Student: The target is a single-stranded DNA-binding protein from Bacteroidota.

Target sequence: MNIIGRVTKDAEVRTLSNSKQVVNFSVAINDSYRNKAGERIEQTTYFDCAYWITPKVAEILTKGSIVELTGRVSARAWTGSNGETHAGLNFNTSQIKLHGGGKKSQMAQASTGNKNDKTAEDLPF

Starting binder: SSSDSSSEEVMREIQREERRFERRFDRVQKKAPKGNKKKAKKELDRILKDFKKFVKRAEKVKDKQIKAMAAAMKALMKVIAKQPIANAQ

Modelled complex:
Amino acid sequence: MNIIGRVTKDAEVRTLSNSKQVVNFSVAINDSYRNKAGERIEQTTYFDCAYWITPKVAEILTKGSIVELTGRVSARAWTGSNGETHAGLNFNTSQIKLHGGGKKSQMAQASTGNKNDKTAEDLPF
Amino acid sequence: SSSDSSSEEVMREIQREERRFERRFDRVQKKAPKGNKKKAKKELDRILKDFKKFVKRAEKVKDKQIKAMAAAMKALMKVIAKQPIANAQ
Repeated sequence: MNIIGRVTKDAEVRTLSNSKQVVNFSVAINDSYRNKAGERIEQTTYFDCAYWITPKVAEILTKGSIVELTGRVSARAWTGSNGETHAGLNFNTSQIKLHGGGKKSQMAQASTGNKNDKTAEDLPF
Repeated sequence: SSSDSSSEEVMREIQREERRFERRFDRVQKKAPKGNKKKAKKELDRILKDFKKFVKRAEKVKDKQIKAMAAAMKALMKVIAKQPIANAQ
């Protein structure tokens, strides 16, 4: 499955007890449509994303980055600490393409032709 | 109220149907050759229609978590319905 959205905050790298590393980040997709009454309705869909292949990708997953993700989606529900019911969309990410935006992209435009930027531009899954 | 084994079974069914939906959708995206965009769109519309029927049934269940799951899946359908199929690479 393929989605395109905006990173909502800088990605976080977590190291698990088995020494595996995961990059956790959230992506928002805005949608707009008109209902039967002709009113414009805006909706934002959030994906809680995980990427397991390399922690280096977290350097380009900064707030405001526009990314294209390939992977698998799943829905889940849970009860919060106050008894409220929550549901969310998880995305197990296999490929990431950076389209622009974010703090790293603004700096990377000036330094994309330098050093590791060439390897970072073409990050595999 | 109390969650019972019936609610857990419905939750597992929702997760299975979401995985079936994703597999069917992914197959269409991978097998949408340039000459068969009409067929691929027709098949996608069928997949979305089937998934929408399932989500509507799930929305009617009197369980807060199941209703929340159904709302999340409904949002997913709206996102996917607007994704272009033509970028099958």

Tutor: All structures and binding outcomes here are computed predictions, not measurements.

Student: The first trial makes two swaps in the binder, p.Glu22Arg and p.Met69Val. What do those positions touch?

Tutor: Glu22, in helix 1, lies against target Met1 and Arg72 and hydrogen-bonds to target Val73's backbone. Met69, in helix 3, covers target Ala75, Arg76 and Ala77. The pair is predicted to weaken binding. Arg22 brings positive charge near target Arg72, probably causing repulsion, while the shorter Val69 reaches only Ala77.

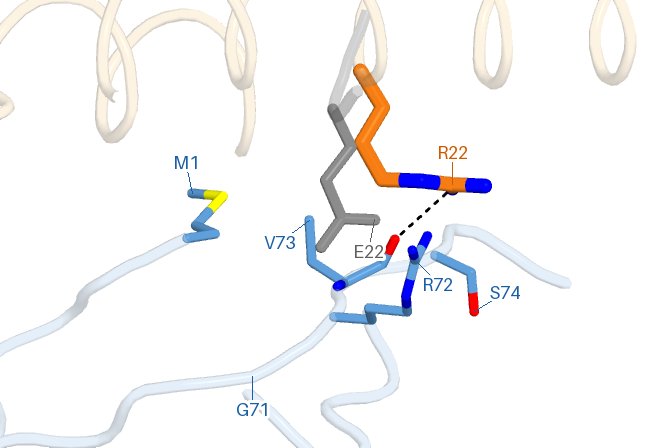
The p.Glu22Arg swap near target Met1, Arg72 and Val73, with the old side chain gray, the new one orange and target residues blue. Here and below, any dashes link polar atoms that lie close in one sampled model; the text counts only contacts that most of the models share.

Student: What about p.Gln15Tyr with p.Glu18Thr?

Tutor: Gln15 has no stable contact, and Glu18 rests on target Ser74. The result is predicted to be neutral. Tyr15 merely grazes Ser74 and Thr18 target Val73, so the starting binder remains the working design.

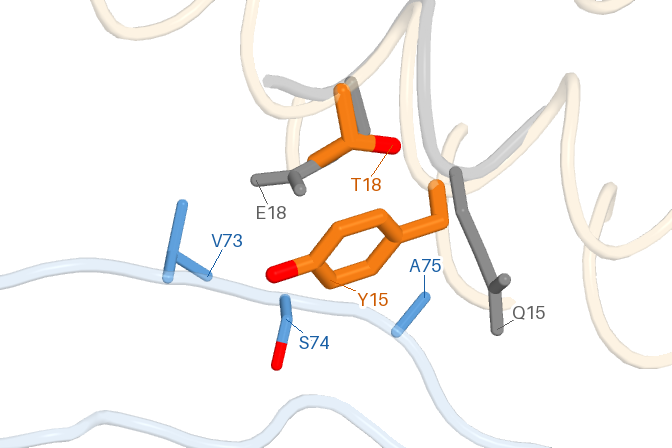
The p.Glu18Thr and p.Gln15Tyr swaps beside target Val73, Ser74 and Ala75.

Student: Suppose p.Glu22Asp shortens the acid facing target Arg72, and p.Ile85Leu changes a loop residue without steady contacts.

Tutor: The modelled interface improves, and this becomes the working design. Asp22 still touches target Met1 and Arg72 and now hydrogen-bonds to Met1's backbone, while binder Phe21 joins the packing on Met1. Leu85 gains no contact, so the shorter acid is the likelier cause, though it isn't tested alone.

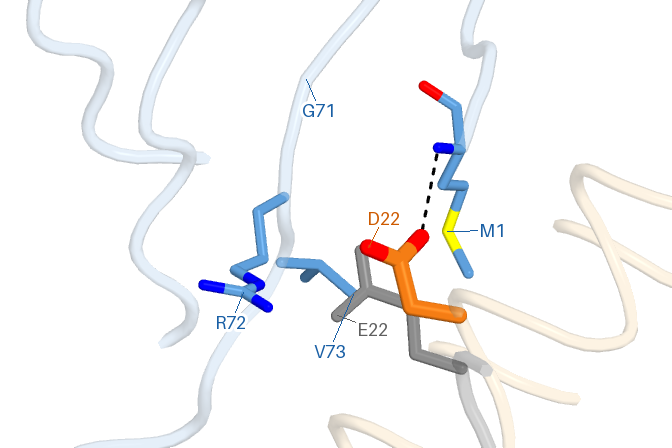
The p.Glu22Asp swap near target Met1, Arg72 and Val73.

Student: And p.Met69Phe with p.Lys82Ile?

Tutor: Met69 spans target Ala75 to Ala77; Lys82, in helix 3, forms a salt bridge with target Asp31 and a hydrogen bond to target Ser32's backbone. The pair is predicted to be strongly deleterious. Ile82 touches Asp31 but can make neither bond, Phe69 misses Ala77, and Asp22 loses its bond to target Met1. Losing the charge pair plausibly contributes.

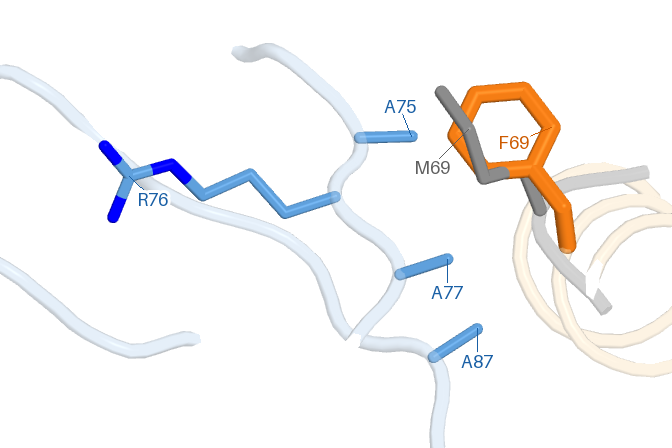
The p.Met69Phe swap beside target Ala75, Arg76 and Ala77.

Student: What if p.Lys82Glu reverses that charge, alongside p.Ala68Pro, where alanine skims target Thr85, His86 and Ala87?

Tutor: That variant is inferior by the score. Pro68 meets His86, Glu82 sits near the equally negative target Asp31, and the binder shifts, losing contacts with target Met1 and Arg72. Repulsion could be responsible, as could proline straining helix 3.

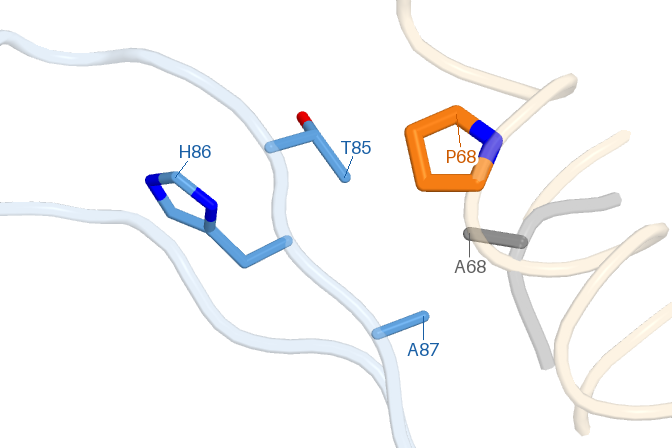
The p.Ala68Pro swap beside target Thr85, His86 and Ala87.

Student: How do p.Ala75Gln and p.Gln83Asn fare?

Tutor: Binder Ala75 hardly reaches target Thr45, while loop residue Gln83 touches target Ile29 and hydrogen-bonds to target Ile4's backbone. Together the swaps are predicted to strengthen binding, and both carry forward. Gln75 packs against Thr45 and hydrogen-bonds to it, and binder Asp22 and Asp26 gain bonds to the target backbone. These gains seemingly outweigh Asn83's loss of contact.

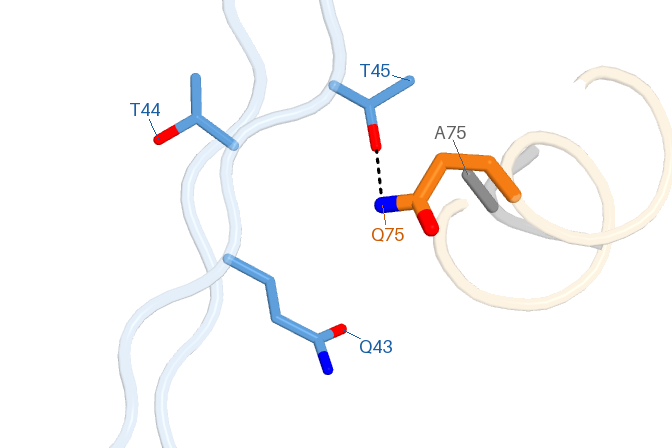
The p.Ala75Gln swap near target Gln43, Thr44 and Thr45.

Student: Take p.Gln15Phe, at a position with no firm contact, and p.Lys82Arg, at the salt bridge to target Asp31.

Tutor: The modelled interface deteriorates. Arg82 keeps the bridge and adds target Tyr33, and Phe15 brushes target Ala75. However, Asp22 lets go of target Val73, and binder Arg19 approaches target Arg72. Keeping the charge apparently isn't enough, though either swap could be responsible.

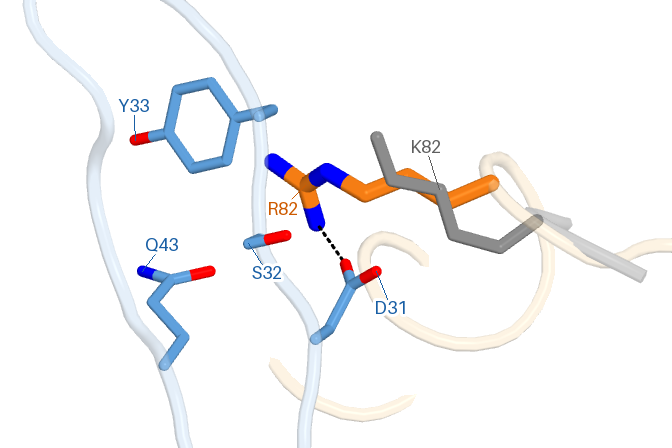
The p.Lys82Arg swap near target Asp31, Ser32 and Tyr33.

Student: Neither Glu59, in helix 2, nor Ile66, in helix 3, steadily touches the target. What do p.Glu59Asn and p.Ile66Pro do?

Tutor: They are predicted to weaken binding greatly, and the binder cannot be placed with confidence. Proline lacks the backbone hydrogen a helix relies on, so it may disrupt helix 3, which carries much of the interface.

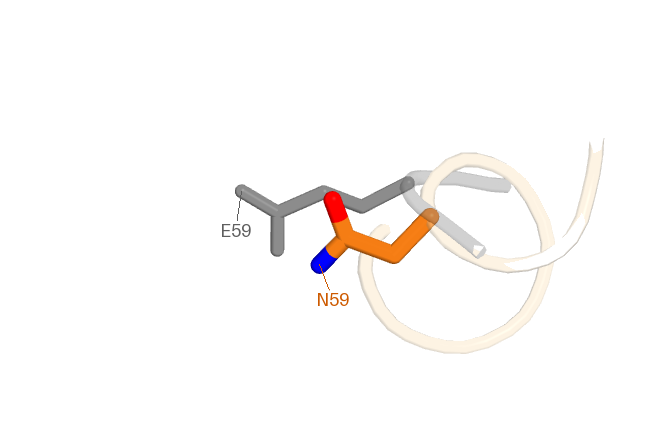
The p.Glu59Asn swap, with the variant laid onto the earlier pose and no target residue near enough to draw.

Student: What about p.Ala70Val with p.Ile80Glu?

Tutor: Ala70 makes no lasting contact, while Ile80 packs against target Met1. The combination is predicted to be deleterious. Val70 stays clear, Glu80 meets target Val73 instead, and Phe21 also leaves Met1. A charged group probably suits this hydrophobic cluster poorly.

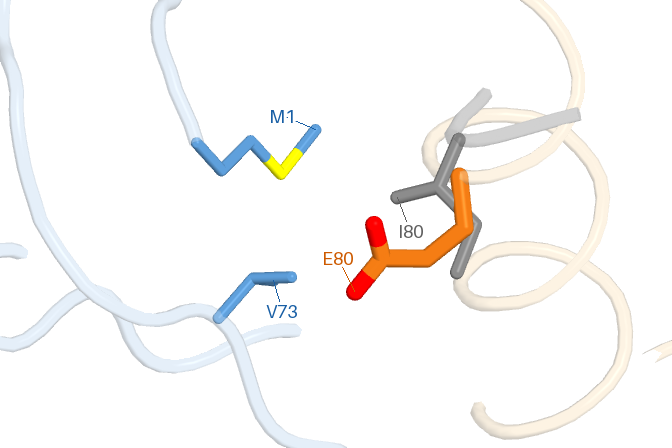
The p.Ile80Glu swap near target Met1 and Val73, with the old binder laid onto the new pose.

Student: Now p.Lys82Arg returns, opposite target Asp31, with p.Ala58Phe at a helix 2 position off the interface.

Tutor: This is inferior by the score. Arg82 retains the salt bridge, Phe58 gains no target contact, and Asp22 stops packing on target Val73. The contacts explain little, but both arginine variants fall behind, hinting that lysine fits better.

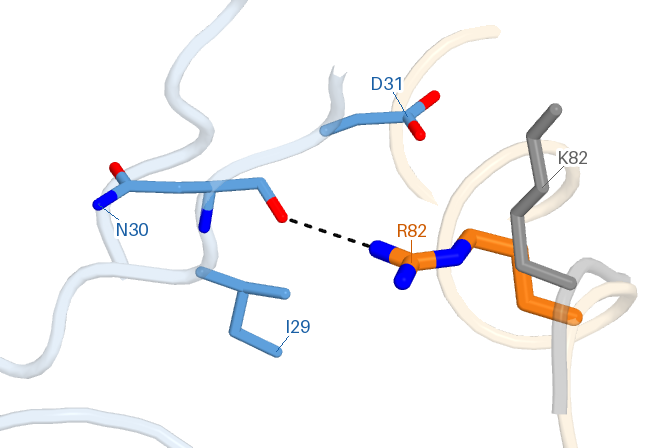
The p.Lys82Arg swap beside target Ile29, Asn30 and Asp31.

Student: And p.Lys64Arg with p.Met73Leu, both in helix 3?

Tutor: Lys64 rests on target Thr85, and Met73 on target Ala75. The pair is predicted to be beneficial and joins the working design. Arg64 and Leu73 keep the same partners, while Arg19 packs on target Arg72 despite their like charges, and Asp22 leaves target Val73. These contacts don't account for the gain.

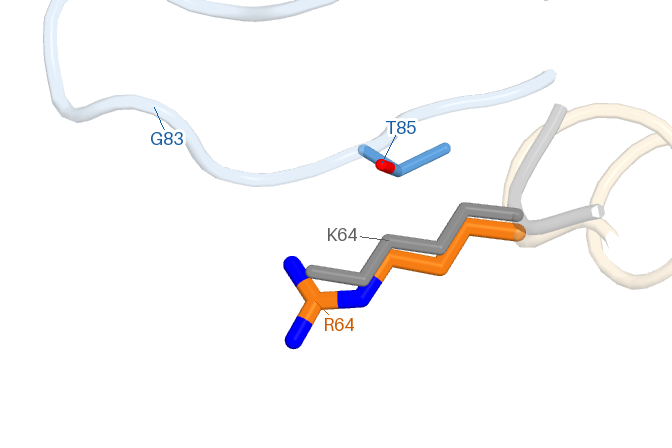
The p.Lys64Arg swap near target Gly83 and Thr85.

Student: Next is p.Gln15Phe, again without a starting contact, plus p.Lys78Arg, where lysine only grazes target Gln43.

Tutor: Predicted binding is essentially unchanged, so neither is kept. Phe15 finds no partner, whereas Arg78 hydrogen-bonds to Gln43 and forms a salt bridge with target Asp31. Extra polar bonds may barely repay the cost of displacing water.

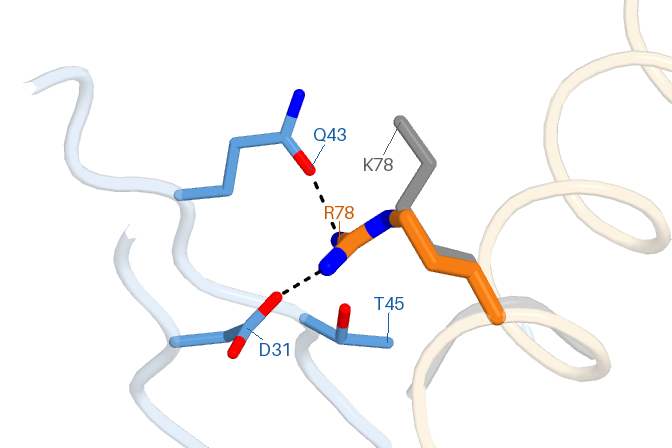
The p.Lys78Arg swap near target Asp31, Gln43 and Thr45.

Student: What if p.Gln15Phe accompanies p.Asp22Gln?

Tutor: Gln15 is free, while Asp22 bonds to target Met1's backbone and touches target Arg72. The modelled interface deteriorates. Phe15 skims target Ala75; Gln22 touches Met1 and bonds to target Val73's backbone but leaves Arg72, and Phe21 slips off Met1. Together with the Arg22 result, this suggests the position prefers negative charge.

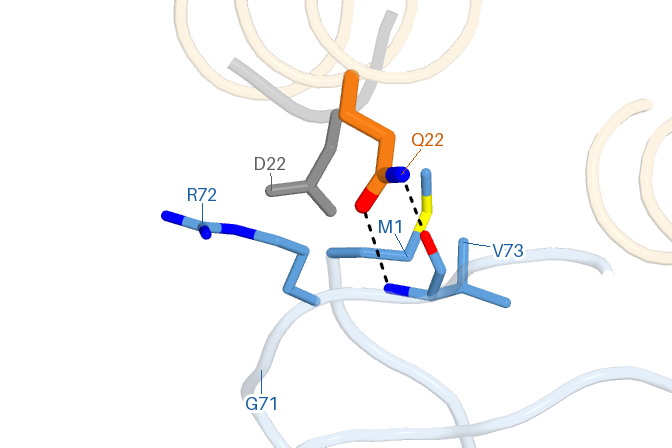
The p.Asp22Gln swap near target Met1, Arg72 and Val73.

Student: How about p.Gln65Arg and p.Leu73Val, whose current residues pack on target Ala77 and Ala75 respectively?

Tutor: They are predicted to weaken binding sharply. Arg65 turns to target Thr85, and binder Val73 scarcely reaches Ala75, which also loses its backbone bond to Glu18. Poorer coverage of this strand may be the cause, despite a new salt bridge between Asp22 and target Arg72.

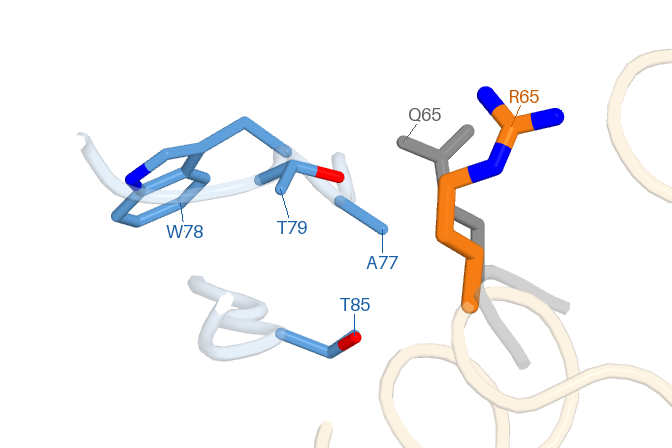
The p.Gln65Arg swap near target Ala77, Thr79 and Thr85.

Student: Then p.Gln15Phe with p.Gln29Glu?

Tutor: Unlike the unengaged Gln15, binder Gln29, in helix 1, hydrogen-bonds to target Asn2's backbone. The variant is far inferior by the score. Phe15 brushes target Ala75, and Glu29 loses the bond, only grazing target Met1 and Asn2. Since Phe15 was tolerated alongside Arg78, suspicion falls on glutamate, which cannot donate a hydrogen bond as glutamine's amide can.

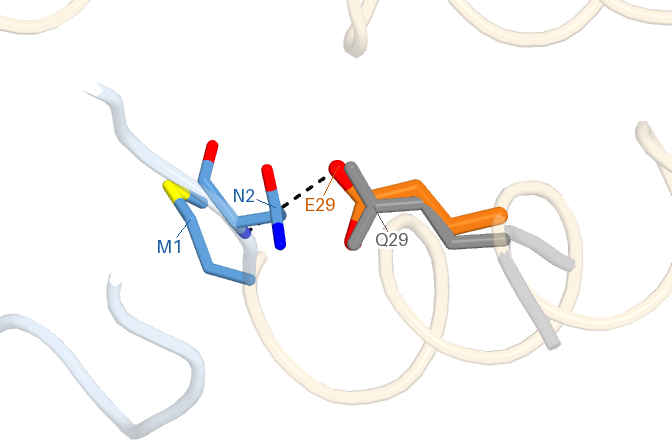
The p.Gln29Glu swap beside target Met1 and Asn2.

Student: Consider p.Met69Val, over target Ala75 to Ala77, with p.Leu85Arg at the loop position lacking contacts.

Tutor: The pair is predicted to be deleterious. Val69 keeps its partners this time and Arg85 reaches target Ile4, but Gln29 loses its bond to target Asn2. Every variant replacing Met69 falls behind, so its flexible chain may fit best, though no swap isolates it.

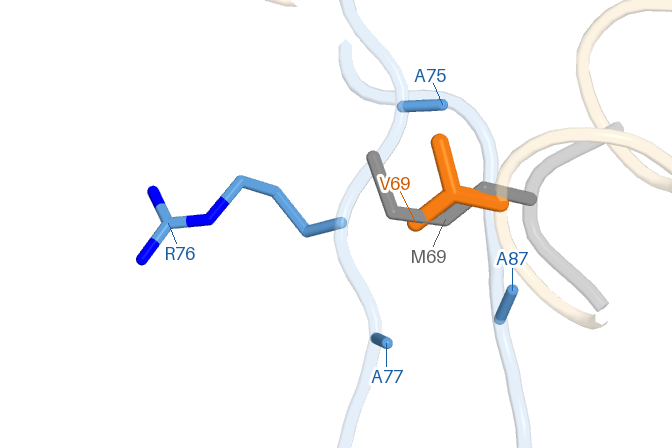
The p.Met69Val swap beside target Ala75, Arg76 and Ala77.

Student: What about p.Glu18Asn with p.Ala68Val?

Tutor: Glu18 touches target Ser74 and bonds to target Ala75's backbone; Ala68 skims target Thr85 to Ala87. The modelled interface deteriorates. Asn18 keeps the bond but loses Ser74, Val68 presses on His86 and Ala87, and the binder shifts, taking Phe21 off target Met1. The Pro68 variant also shifted, suggesting little room there.

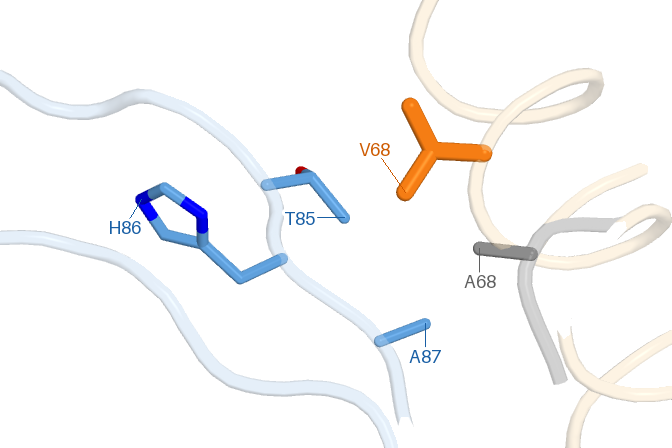
The p.Ala68Val swap beside target Thr85, His86 and Ala87.

Student: Which design is best overall?

Tutor: The one carrying p.Glu22Asp, p.Lys64Arg, p.Met73Leu, p.Ala75Gln, p.Gln83Asn and p.Ile85Leu. It is far superior to the start by the score, with a confidently predicted interface.

Final binder: SSSDSSSEEVMREIQREERRFDRRFDRVQKKAPKGNKKKAKKELDRILKDFKKFVKRAEKVKDRQIKAMAAALKQLMKVIAKNPLANAQ

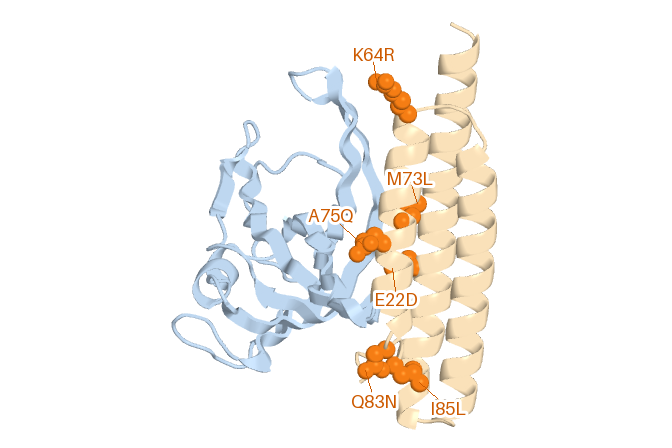
The whole final complex, with the target pale blue, the binder pale orange and side chains that differ from the start as orange spheres.

Student: So what does this target want from a binder?

Tutor: The predictions favor helices 1 and 3 lying against its strands. Hydrophobic side chains carry the packing: binder Phe21, Phe25 and Ile80 around target Met1; Met69 and Leu73 over target Ala75; Ala72 and Leu76 on target Leu89; and Val79 on target Ile29 and Thr45.

For polar contacts, they favor a short acid at binder position 22 near target Met1 and Arg72, glutamine at 29 for target Asn2's backbone, glutamine at 75 for target Thr45, and lysine at 82 for target Asp31. They disfavor proline in helix 3, larger residues at 68, charge at 80, and reversed charges at 22 or 82. Because the swaps come in pairs, each single-position preference remains an inference.